Antibody variants against excisionase

Let's begin with the surface of excisionase that our antibody Fv covered. It had two main parts: a helix and the loop after it, rich in aromatic residues, and the helix and tail at the end of the chain, where hydrophobic, polar and acidic groups sat side by side.

The target had this sequence: MAQVIFNEEWVVEERLTARTGLDNRQIEKYRQGCWIEGVHFKRVSPSGEKTLRGITWYNYPKINQMIQDA

The starting antibody had these chains: VH: QVQLVQSGAEVKKPGSSVKVSCKASGGTLEFSAVSWVRQAPGQGLEYLGYIMVAADITNYNEKFKGRVTITADKSTSTAYMELSSLRSEDTAVYYCARKYLGVGSPNYNEMVWGQGTMVTVSS VL: DVVMTQSPLSLPVTLGQPASISCRSSQSLVDQFGVTWLNWFQQRPGQSPRRLIYKASNRASGVPDRFSGSGSGTDFTLKISRVEAEDVGVYYCMQKRGFPRTFGQGTKLEIK

Predicted starting complex, target first:
């Protein structure tokens, strides 16, 4: 990659939807299909513990790069 | 490795429509974007639009808004471009190009082109 | 639409010599994350286009290292260090910073 993207901006699903236009099912399809945990998304609980009730956060700059690479 | 094979040449009358197919072999189109580009005889390249197949998201060049429709059929690994209300100025070779968007794959961002489809519009 | 202007439009080159093609955009091609969305394509006679360079300076897979891209903002250059017979064709720059994606007019490279 000729340029390194330094901005990490982790957003919840609602914000990702607003910025990208992807709906919940499309996000799920990419997350379960080709996105990489730790790179494109991560699950974080309010307490920092790994739980089933954790909130999924998305790396908007990385996801935007995939969309722009289209 | 993925290869793209486009449908054959077409001769059309003004006012009609054409639908060009672009079939992928050696892989799926699901996590791909398929772009359509045309080239009039002796002229440069012109971008029509694309589809992100998994998301079913399309973007069209405003010049062609209302006349171009880009679709994909995941089950047959085939993308389509339909251009309606044809005019003589639409005479061109139409190319499809596929970009792989499966992040984490060594094939990410690889680009493959179809062979082109000549569409001739004449009375 | 972003206008892409190439120069020269015709480029005769002696075999084995360097070649340089310029491309200028009407707007900056750098996004808010610092990525420059400029591609170079080659179209050999009778063939489909082929991507040579993406994001201004990255060589696509399978492209010989004699091809290089440089530039940022609005001013870009494709260089061929030593022109070979197989390099004959038309070269296009293309921007994908904005939509629609737009191409330059093309530069026809030929061996003199």
């Amino acid at each position: 990659m000729a340029q390194v993207i330094f901005n990490e901006e982790w957003v919840v699903e609602e914000r990702l939807t607003a910025r990208t236009g992807l709906d919940n099912r499309q996000i799920e399809k990419y997350r379960q299909g080709c996105w990489i945990e730790g790179v494109h998304f991560k699950r974080v609980s309010p307490s920092g513990e790994k739980t089933l009730r954790g909130i999924t956060w998305y790396n908007y700059p990385k996801i935007n790069q995939m969309i722009q690479d289209a | 490795q993925v290869q793209l094979v486009q449908s054959g040449a077409e001769v059309k009358k003004p006012g009609s429509s054409v639908k060009v197919s672009c079939k992928a072999s050696g892989g799926t189109l699901e996590f791909s974007a398929v772009s359509w580009v045309r080239q009039a005889p002796g002229q440069g390249l012109e971008y029509l639009g694309y589809i992100m197949v998994a998301a079913d998201i399309t973007n069209y060049n405003e010049k062609f808004k209302g006349r171009v429709t880009i679709t994909a059929d995941k089950s047959t690994s085939t993308a389509y471009m339909e251009l309606s209300s044809l005019r003589s100025e639409d005479t061109a070779v139409y190319y499809c190009a596929r970009k792989y968007l499966g992040v984490g794959s060594p094939n990410y961002n690889e680009m493959v082109w179809g062979q082109g489809t000549m569409v001739t519009v004449s009375s | 639409d972003v206008v892409m202007t190439q120069s020269p439009l015709s480029l005769p080159v002696t075999l084995g010599q360097p070649a340089s093609i310029s491309c200028r955009s009407s707007q900056s091609l750098v996004d808010q994350f610092g990525v420059t969305w400029l591609n170079w394509f080659q179209q050999r006679p009778g063939q489909s286009p082929r991507r040579l360079i993406y994001k201004a300076s990255n060589r696509a897979s399978g492209v010989p290292d004699r091809f290089s891209g440089s530039g940022s903002g609005t001013d870009f250059t494709l260089k061929i260090s030593r022109v070979e017979a197989e390099d004959v064709g038309v070269y296009y720059c293309m921007q994908k910073r904005g939509f629609p994606r737009t191409f330059g007019q093309g530069t026809k490279l030929e061996i003199k």

All the structures were computer models, and every effect on binding was predicted from them, with nothing measured. I'll mark heavy-chain residues H: and light-chain residues L:, leave target residues unprefixed, and number each chain sequentially. Each step was made from, and compared with, the best design so far, which I'll call the parent sequence.

The first step was L:F33Y, and the variant's predicted grip on the target was no tighter or looser than before. In CDR-L1, the phenylalanine had rested against I5 and P61, while the tyrosine, with its added hydroxyl, lay against N7. That looked like an even trade, and the parent sequence stayed.

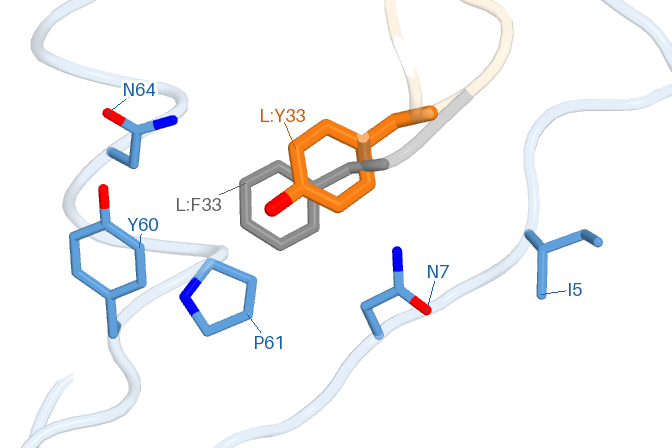
Here is L:F33Y, with the old side chain in gray, the new one in orange, and target residues I5, N7, Y60, P61 and N64 in blue. Only one of the repeated predictions is pictured each time, with dashes for its possible hydrogen bonds; the description keeps to bonds found in a majority of the models.

For H:Y50I, the computed result was a loss of binding relative to the parent sequence. Both residues at this CDR-H2 position touched A70, but elsewhere L:F33 lost its contact with P61. Perhaps a broad ring supported the target's tail better than a short, branched side chain. The tyrosine was kept.

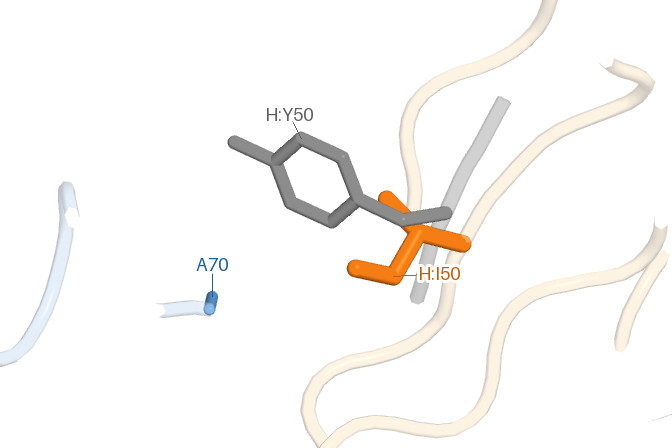
H:Y50I is shown beside target residue A70.

After H:A33F with L:K96T, the modelled interface was plausibly far less stable. The small CDR-H1 alanine had sat against A70, and the CDR-L3 lysine had hydrogen-bonded to the backbone of Q68, D69 and A70. The variant could not be placed reliably on the target, so its contacts were unknown. Crowding by the ring or the short reach of threonine could each have been responsible, and neither mutation was retained.

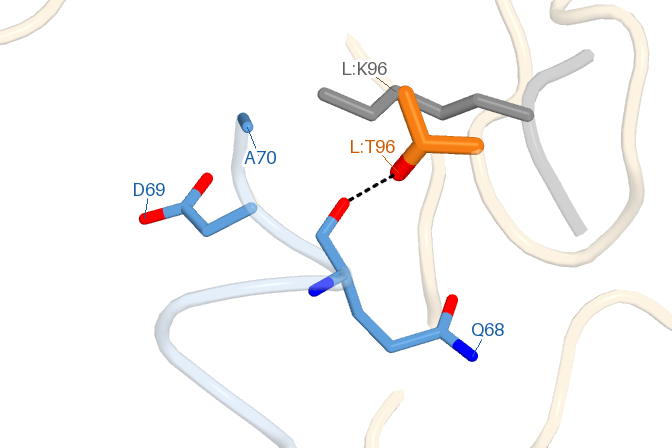
L:K96T is shown with target residues Q68, D69 and A70.

Relative to the parent sequence, H:V103F with L:K96Y probably bound about the same, according to the prediction. In CDR-H3, valine had touched C34, W35, H40 and M66, whereas phenylalanine touched W35, I36 and H40. L:Y96 held only Q68, through a backbone hydrogen bond. L:R97 and L:R101 also gained hydrogen bonds to Q68, possibly in compensation, while H:Y108 stopped leaning on D69. The pair was set aside.

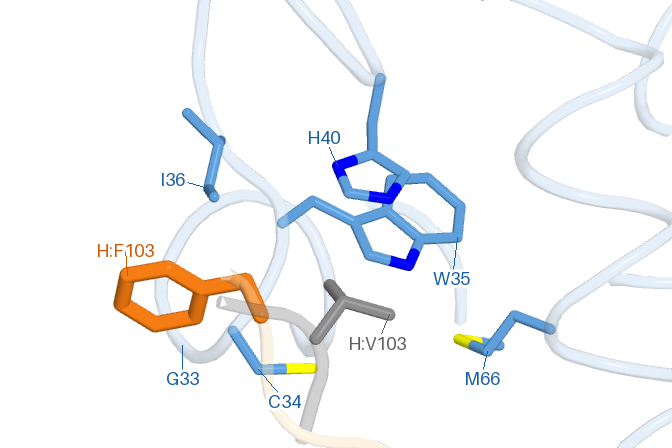
H:V103F appears among target residues C34, W35, I36, H40 and M66.

With L:N58I, the expected grip was neither firmer nor weaker. This CDR-L2 asparagine had only grazed M1, and isoleucine found no lasting contact, so there was apparently little at stake. The parent sequence stood.

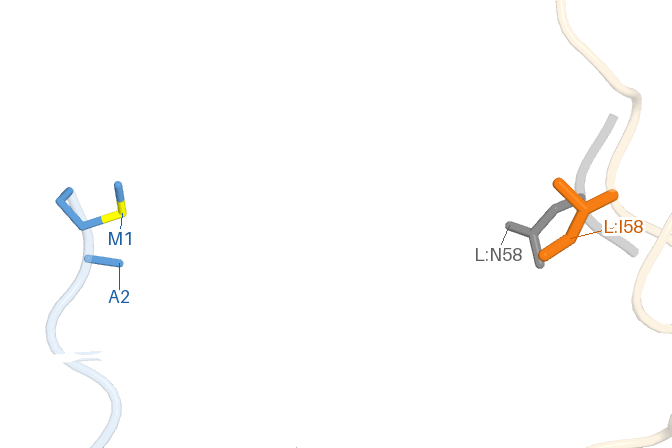
L:N58I is drawn with target residues M1 and A2.

For H:V103M, predicted binding came out level with the parent sequence. The longer, flexible methionine kept the valine's contacts with H40 and M66 but gave up C34 and W35, suggesting that the exact pattern of packing mattered little. It was not adopted.

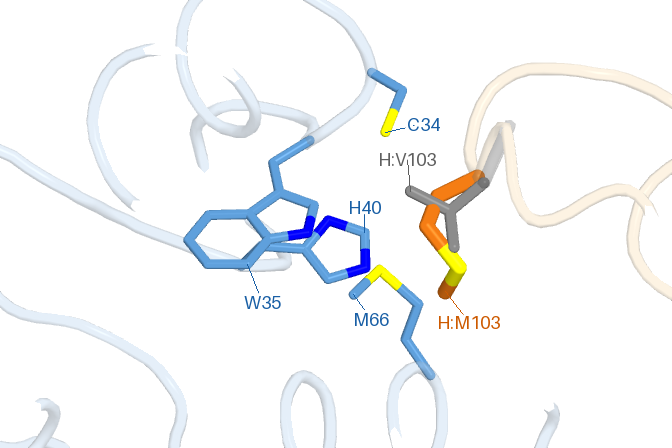
H:V103M is shown with target residues C34, W35, H40 and M66.

After H:V103A, the computed interface was plausibly more stable. Alanine gave up the valine's contacts, touched I36, and formed a backbone-to-backbone hydrogen bond with C34. My inference is that removing the branched side chain let the loop settle where its main chain could pair with the target's, and that this was worth more than the lost packing. This variant became the parent sequence.

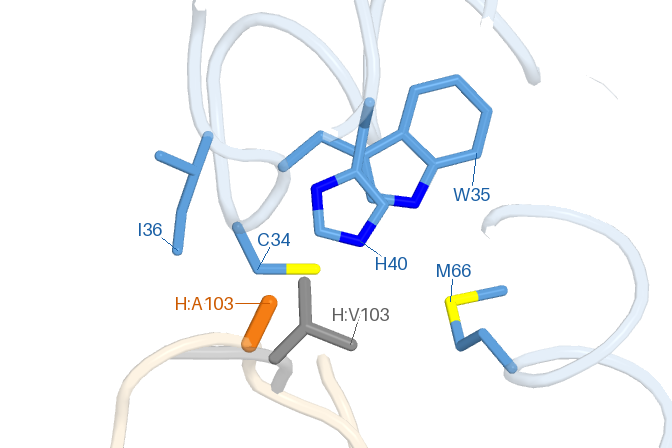
H:V103A is shown with target residues C34, W35, I36, H40 and M66.

Relative to that parent sequence, H:G102N with H:G104R probably bound better, going by the prediction. These CDR-H3 glycines had merely brushed C34 and I36, respectively. Now H:N102 rested on C34, while H:R104 lay along G33, C34 and W35, paired its backbone with that of C34, and hydrogen-bonded to the backbone of R31, Q32 and W35. Arginine is rich in hydrogen-bond donors, which may have suited the carbonyls exposed where a helix ends.

Elsewhere, H:K99 gained a salt bridge with D69 as H:L101 and H:Y108 let go of that residue, and H:L101 reached M66. We can't divide the credit between the mutations, and both were carried forward.

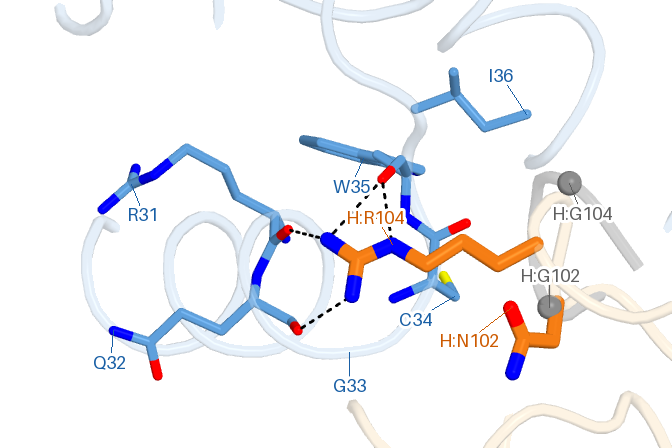
H:G104R and H:G102N are shown with target residues R31 through I36, with the old binder laid onto the new pose.

The L:W37F variant's predicted grip was much as before. The CDR-L1 tryptophan had covered Q65, Q68 and D69, and the smaller ring still covered Q68 and D69. H:N102 gained a hydrogen bond to the G33 backbone, while L:K96 lost its bond to A70. A smaller aromatic seemed adequate, but the tryptophan stayed.

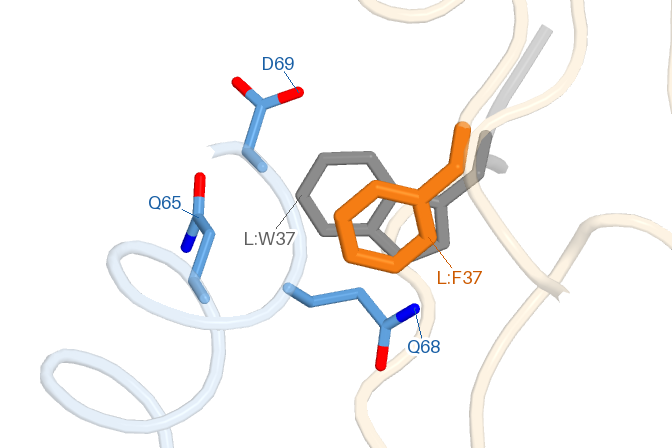
L:W37F appears beside target residues Q65, Q68 and D69.

For H:A103M, the result in computed binding was parity with the parent sequence. Methionine exchanged the alanine's I36 contact for C34, W35, H40 and M66, and the backbone bond with C34 survived. Around D69, H:L101 and H:Y108 regained contact while the H:K99 salt bridge disappeared. So this loop could accommodate a larger residue, apparently with no net benefit once the backbone was paired. Alanine remained.

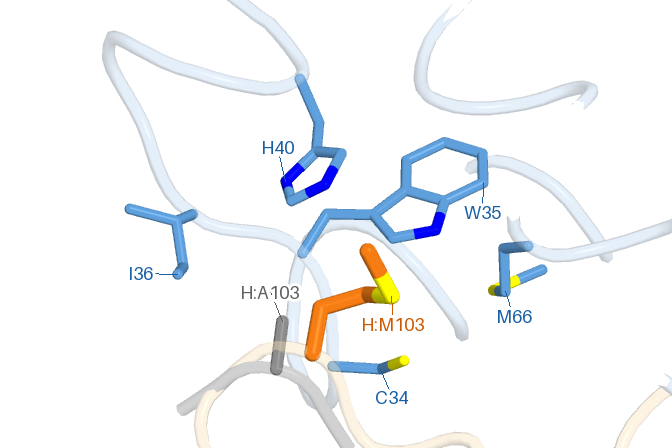
H:A103M is drawn with target residues C34, W35, I36, H40 and M66.

After H:Y100N, the predicted interface was plausibly more stable. Neither residue at this CDR-H3 position made a persistent contact with the target. H:L101 picked up D69, but H:E30 lost its salt bridge with K29, and H:R104 its packing against W35. Those contacts don't explain the gain, and an effect on loop shape is only a guess. The mutation joined the parent sequence.

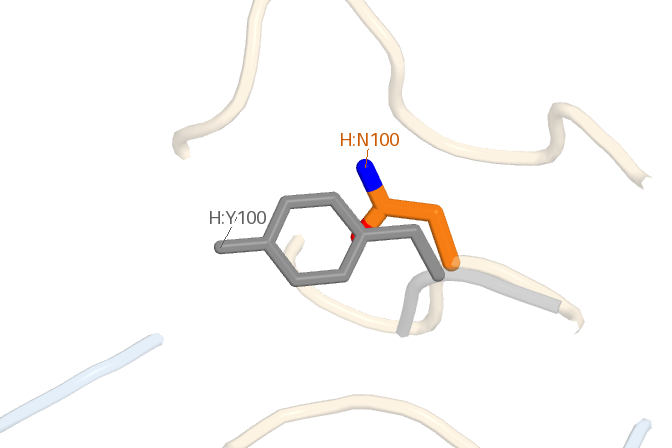
H:Y100N is shown with no target residue close enough to be drawn.

Against this parent sequence, the prediction was that H:F31E probably bound worse. The CDR-H1 phenylalanine had spread across K29, Y30, G33 and C34, while glutamate touched only C34. The backbone bond from H:A103 to C34 also went, although the H:E30 salt bridge returned. A carboxylate was presumably a poor substitute for a ring on this patch, and the mutation was dropped.

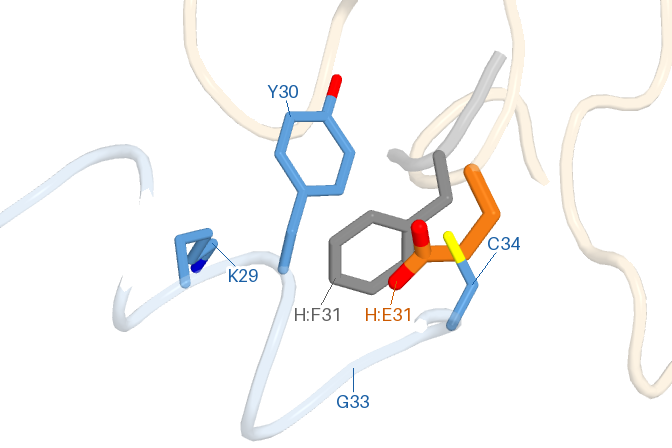
H:F31E is shown with target residues K29, Y30, G33 and C34.

With H:F31I and H:I57E together, the modelled grip was far looser than before. H:I31 retained only C34 from the ring's footprint. In CDR-H2, H:E57 replaced packing against Q26 with a hydrogen bond to it. The H:A103 backbone bond and the H:K99 salt bridge were lost, though H:Y108 and L:K55 engaged D69. Both the missing ring and the cost of partly burying a charge may have contributed, and neither mutation was kept.

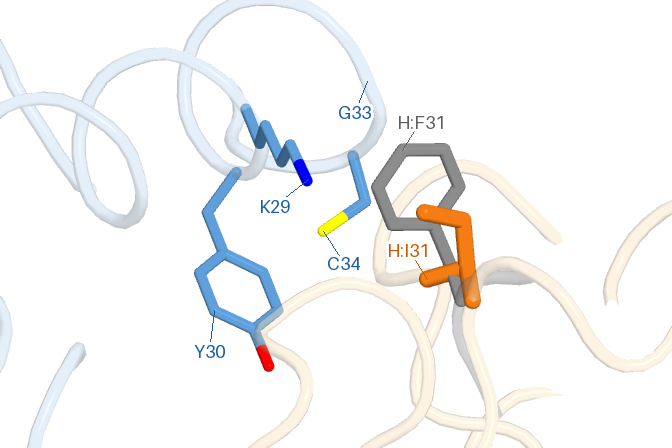
H:F31I appears with target residues K29, Y30, G33 and C34.

For H:F31Y, expected binding was on a par with the parent sequence. Tyrosine preserved the phenylalanine's whole footprint and added a hydrogen bond to the K29 backbone, and the H:E30 salt bridge reappeared. The ring seemed to be what counted, since the polar additions brought no clear gain. Phenylalanine stayed.

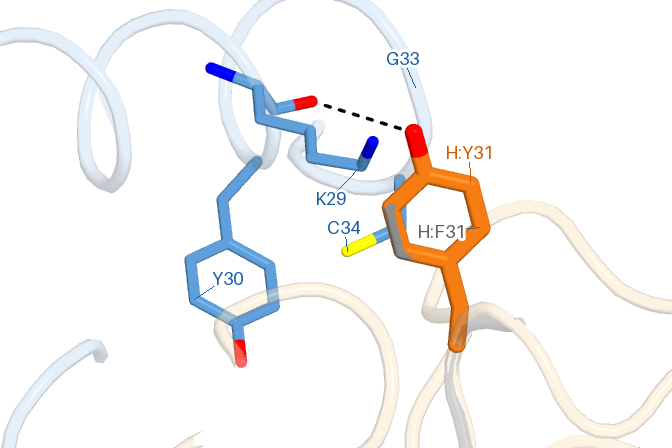
H:F31Y is drawn beside target residues K29, Y30, G33 and C34.

After H:F31L with L:Q32V, the computed interface was plausibly less stable. Leucine kept G33 and C34 but missed K29 and Y30. H:M52 picked up Y30, while H:L101 lost M66 and D69. In CDR-L1, glutamine had skimmed I5 and Y60, and valine just skimmed V4 and F6. The lost ring seemed the likelier cause, though this step did not isolate it. The parent sequence was unchanged.

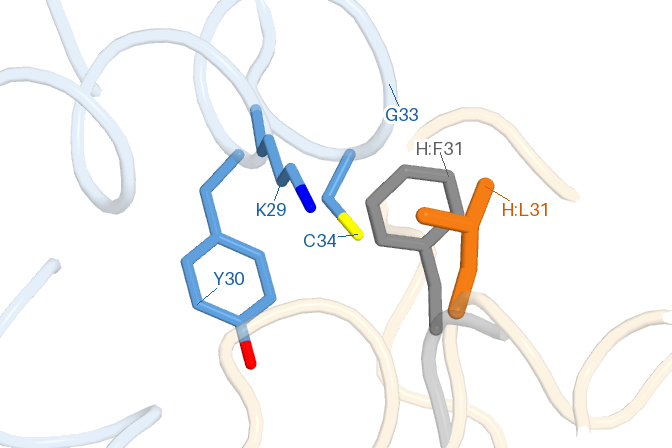
H:F31L is shown against target residues K29, Y30, G33 and C34.

So the best design of the series carried H:Y100N, H:G102N, H:V103A and H:G104R, all in CDR-H3. It was predicted to bind far better than the start, and its interface was modelled with confidence.

These were its chains: VH: QVQLVQSGAEVKKPGSSVKVSCKASGGTLEFSAVSWVRQAPGQGLEYLGYIMVAADITNYNEKFKGRVTITADKSTSTAYMELSSLRSEDTAVYYCARKNLNARSPNYNEMVWGQGTMVTVSS VL: DVVMTQSPLSLPVTLGQPASISCRSSQSLVDQFGVTWLNWFQQRPGQSPRRLIYKASNRASGVPDRFSGSGSGTDFTLKISRVEAEDVGVYYCMQKRGFPRTFGQGTKLEIK

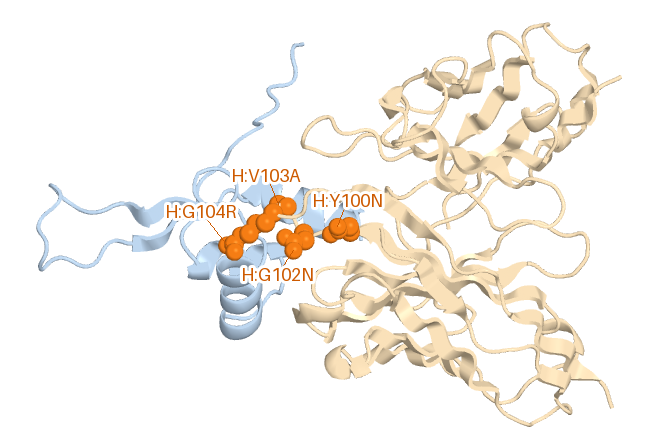
The whole final complex is shown with the target in pale blue, the binder in pale orange, and the side chains that differ from the start as orange spheres.

What, then, did this target want from a binder? Along R31 to I36, the predictions favored hydrogen bonds to the target's backbone. Alanine was enough at H:103, flanked by asparagine at H:102 and arginine at H:104, which were only tested together. Asparagine was preferred to tyrosine at H:100, for reasons the contacts left open. Over K29, Y30, G33 and C34, the predictions favored an aromatic ring at H:31, either phenylalanine or tyrosine.

At the target's tail, the favored design surrounded A70 with a small H:A33, an aromatic H:Y50, and the hydrophobic H:M52 and H:L101. It laid a ring at L:37 across Q68 and D69, and met the acidic side chain and nearby backbone with the positive H:K99, L:K96 and L:R101.

The predictions argued against glutamate at H:31, isoleucine at H:50, the pairs that made H:31 aliphatic, and a bulky H:33 combined with a short L:96. Extra bulk at H:103 earned nothing in predicted binding, so the pattern they favored was to keep the rings on their patches and give the target's exposed backbone its hydrogen-bond partners.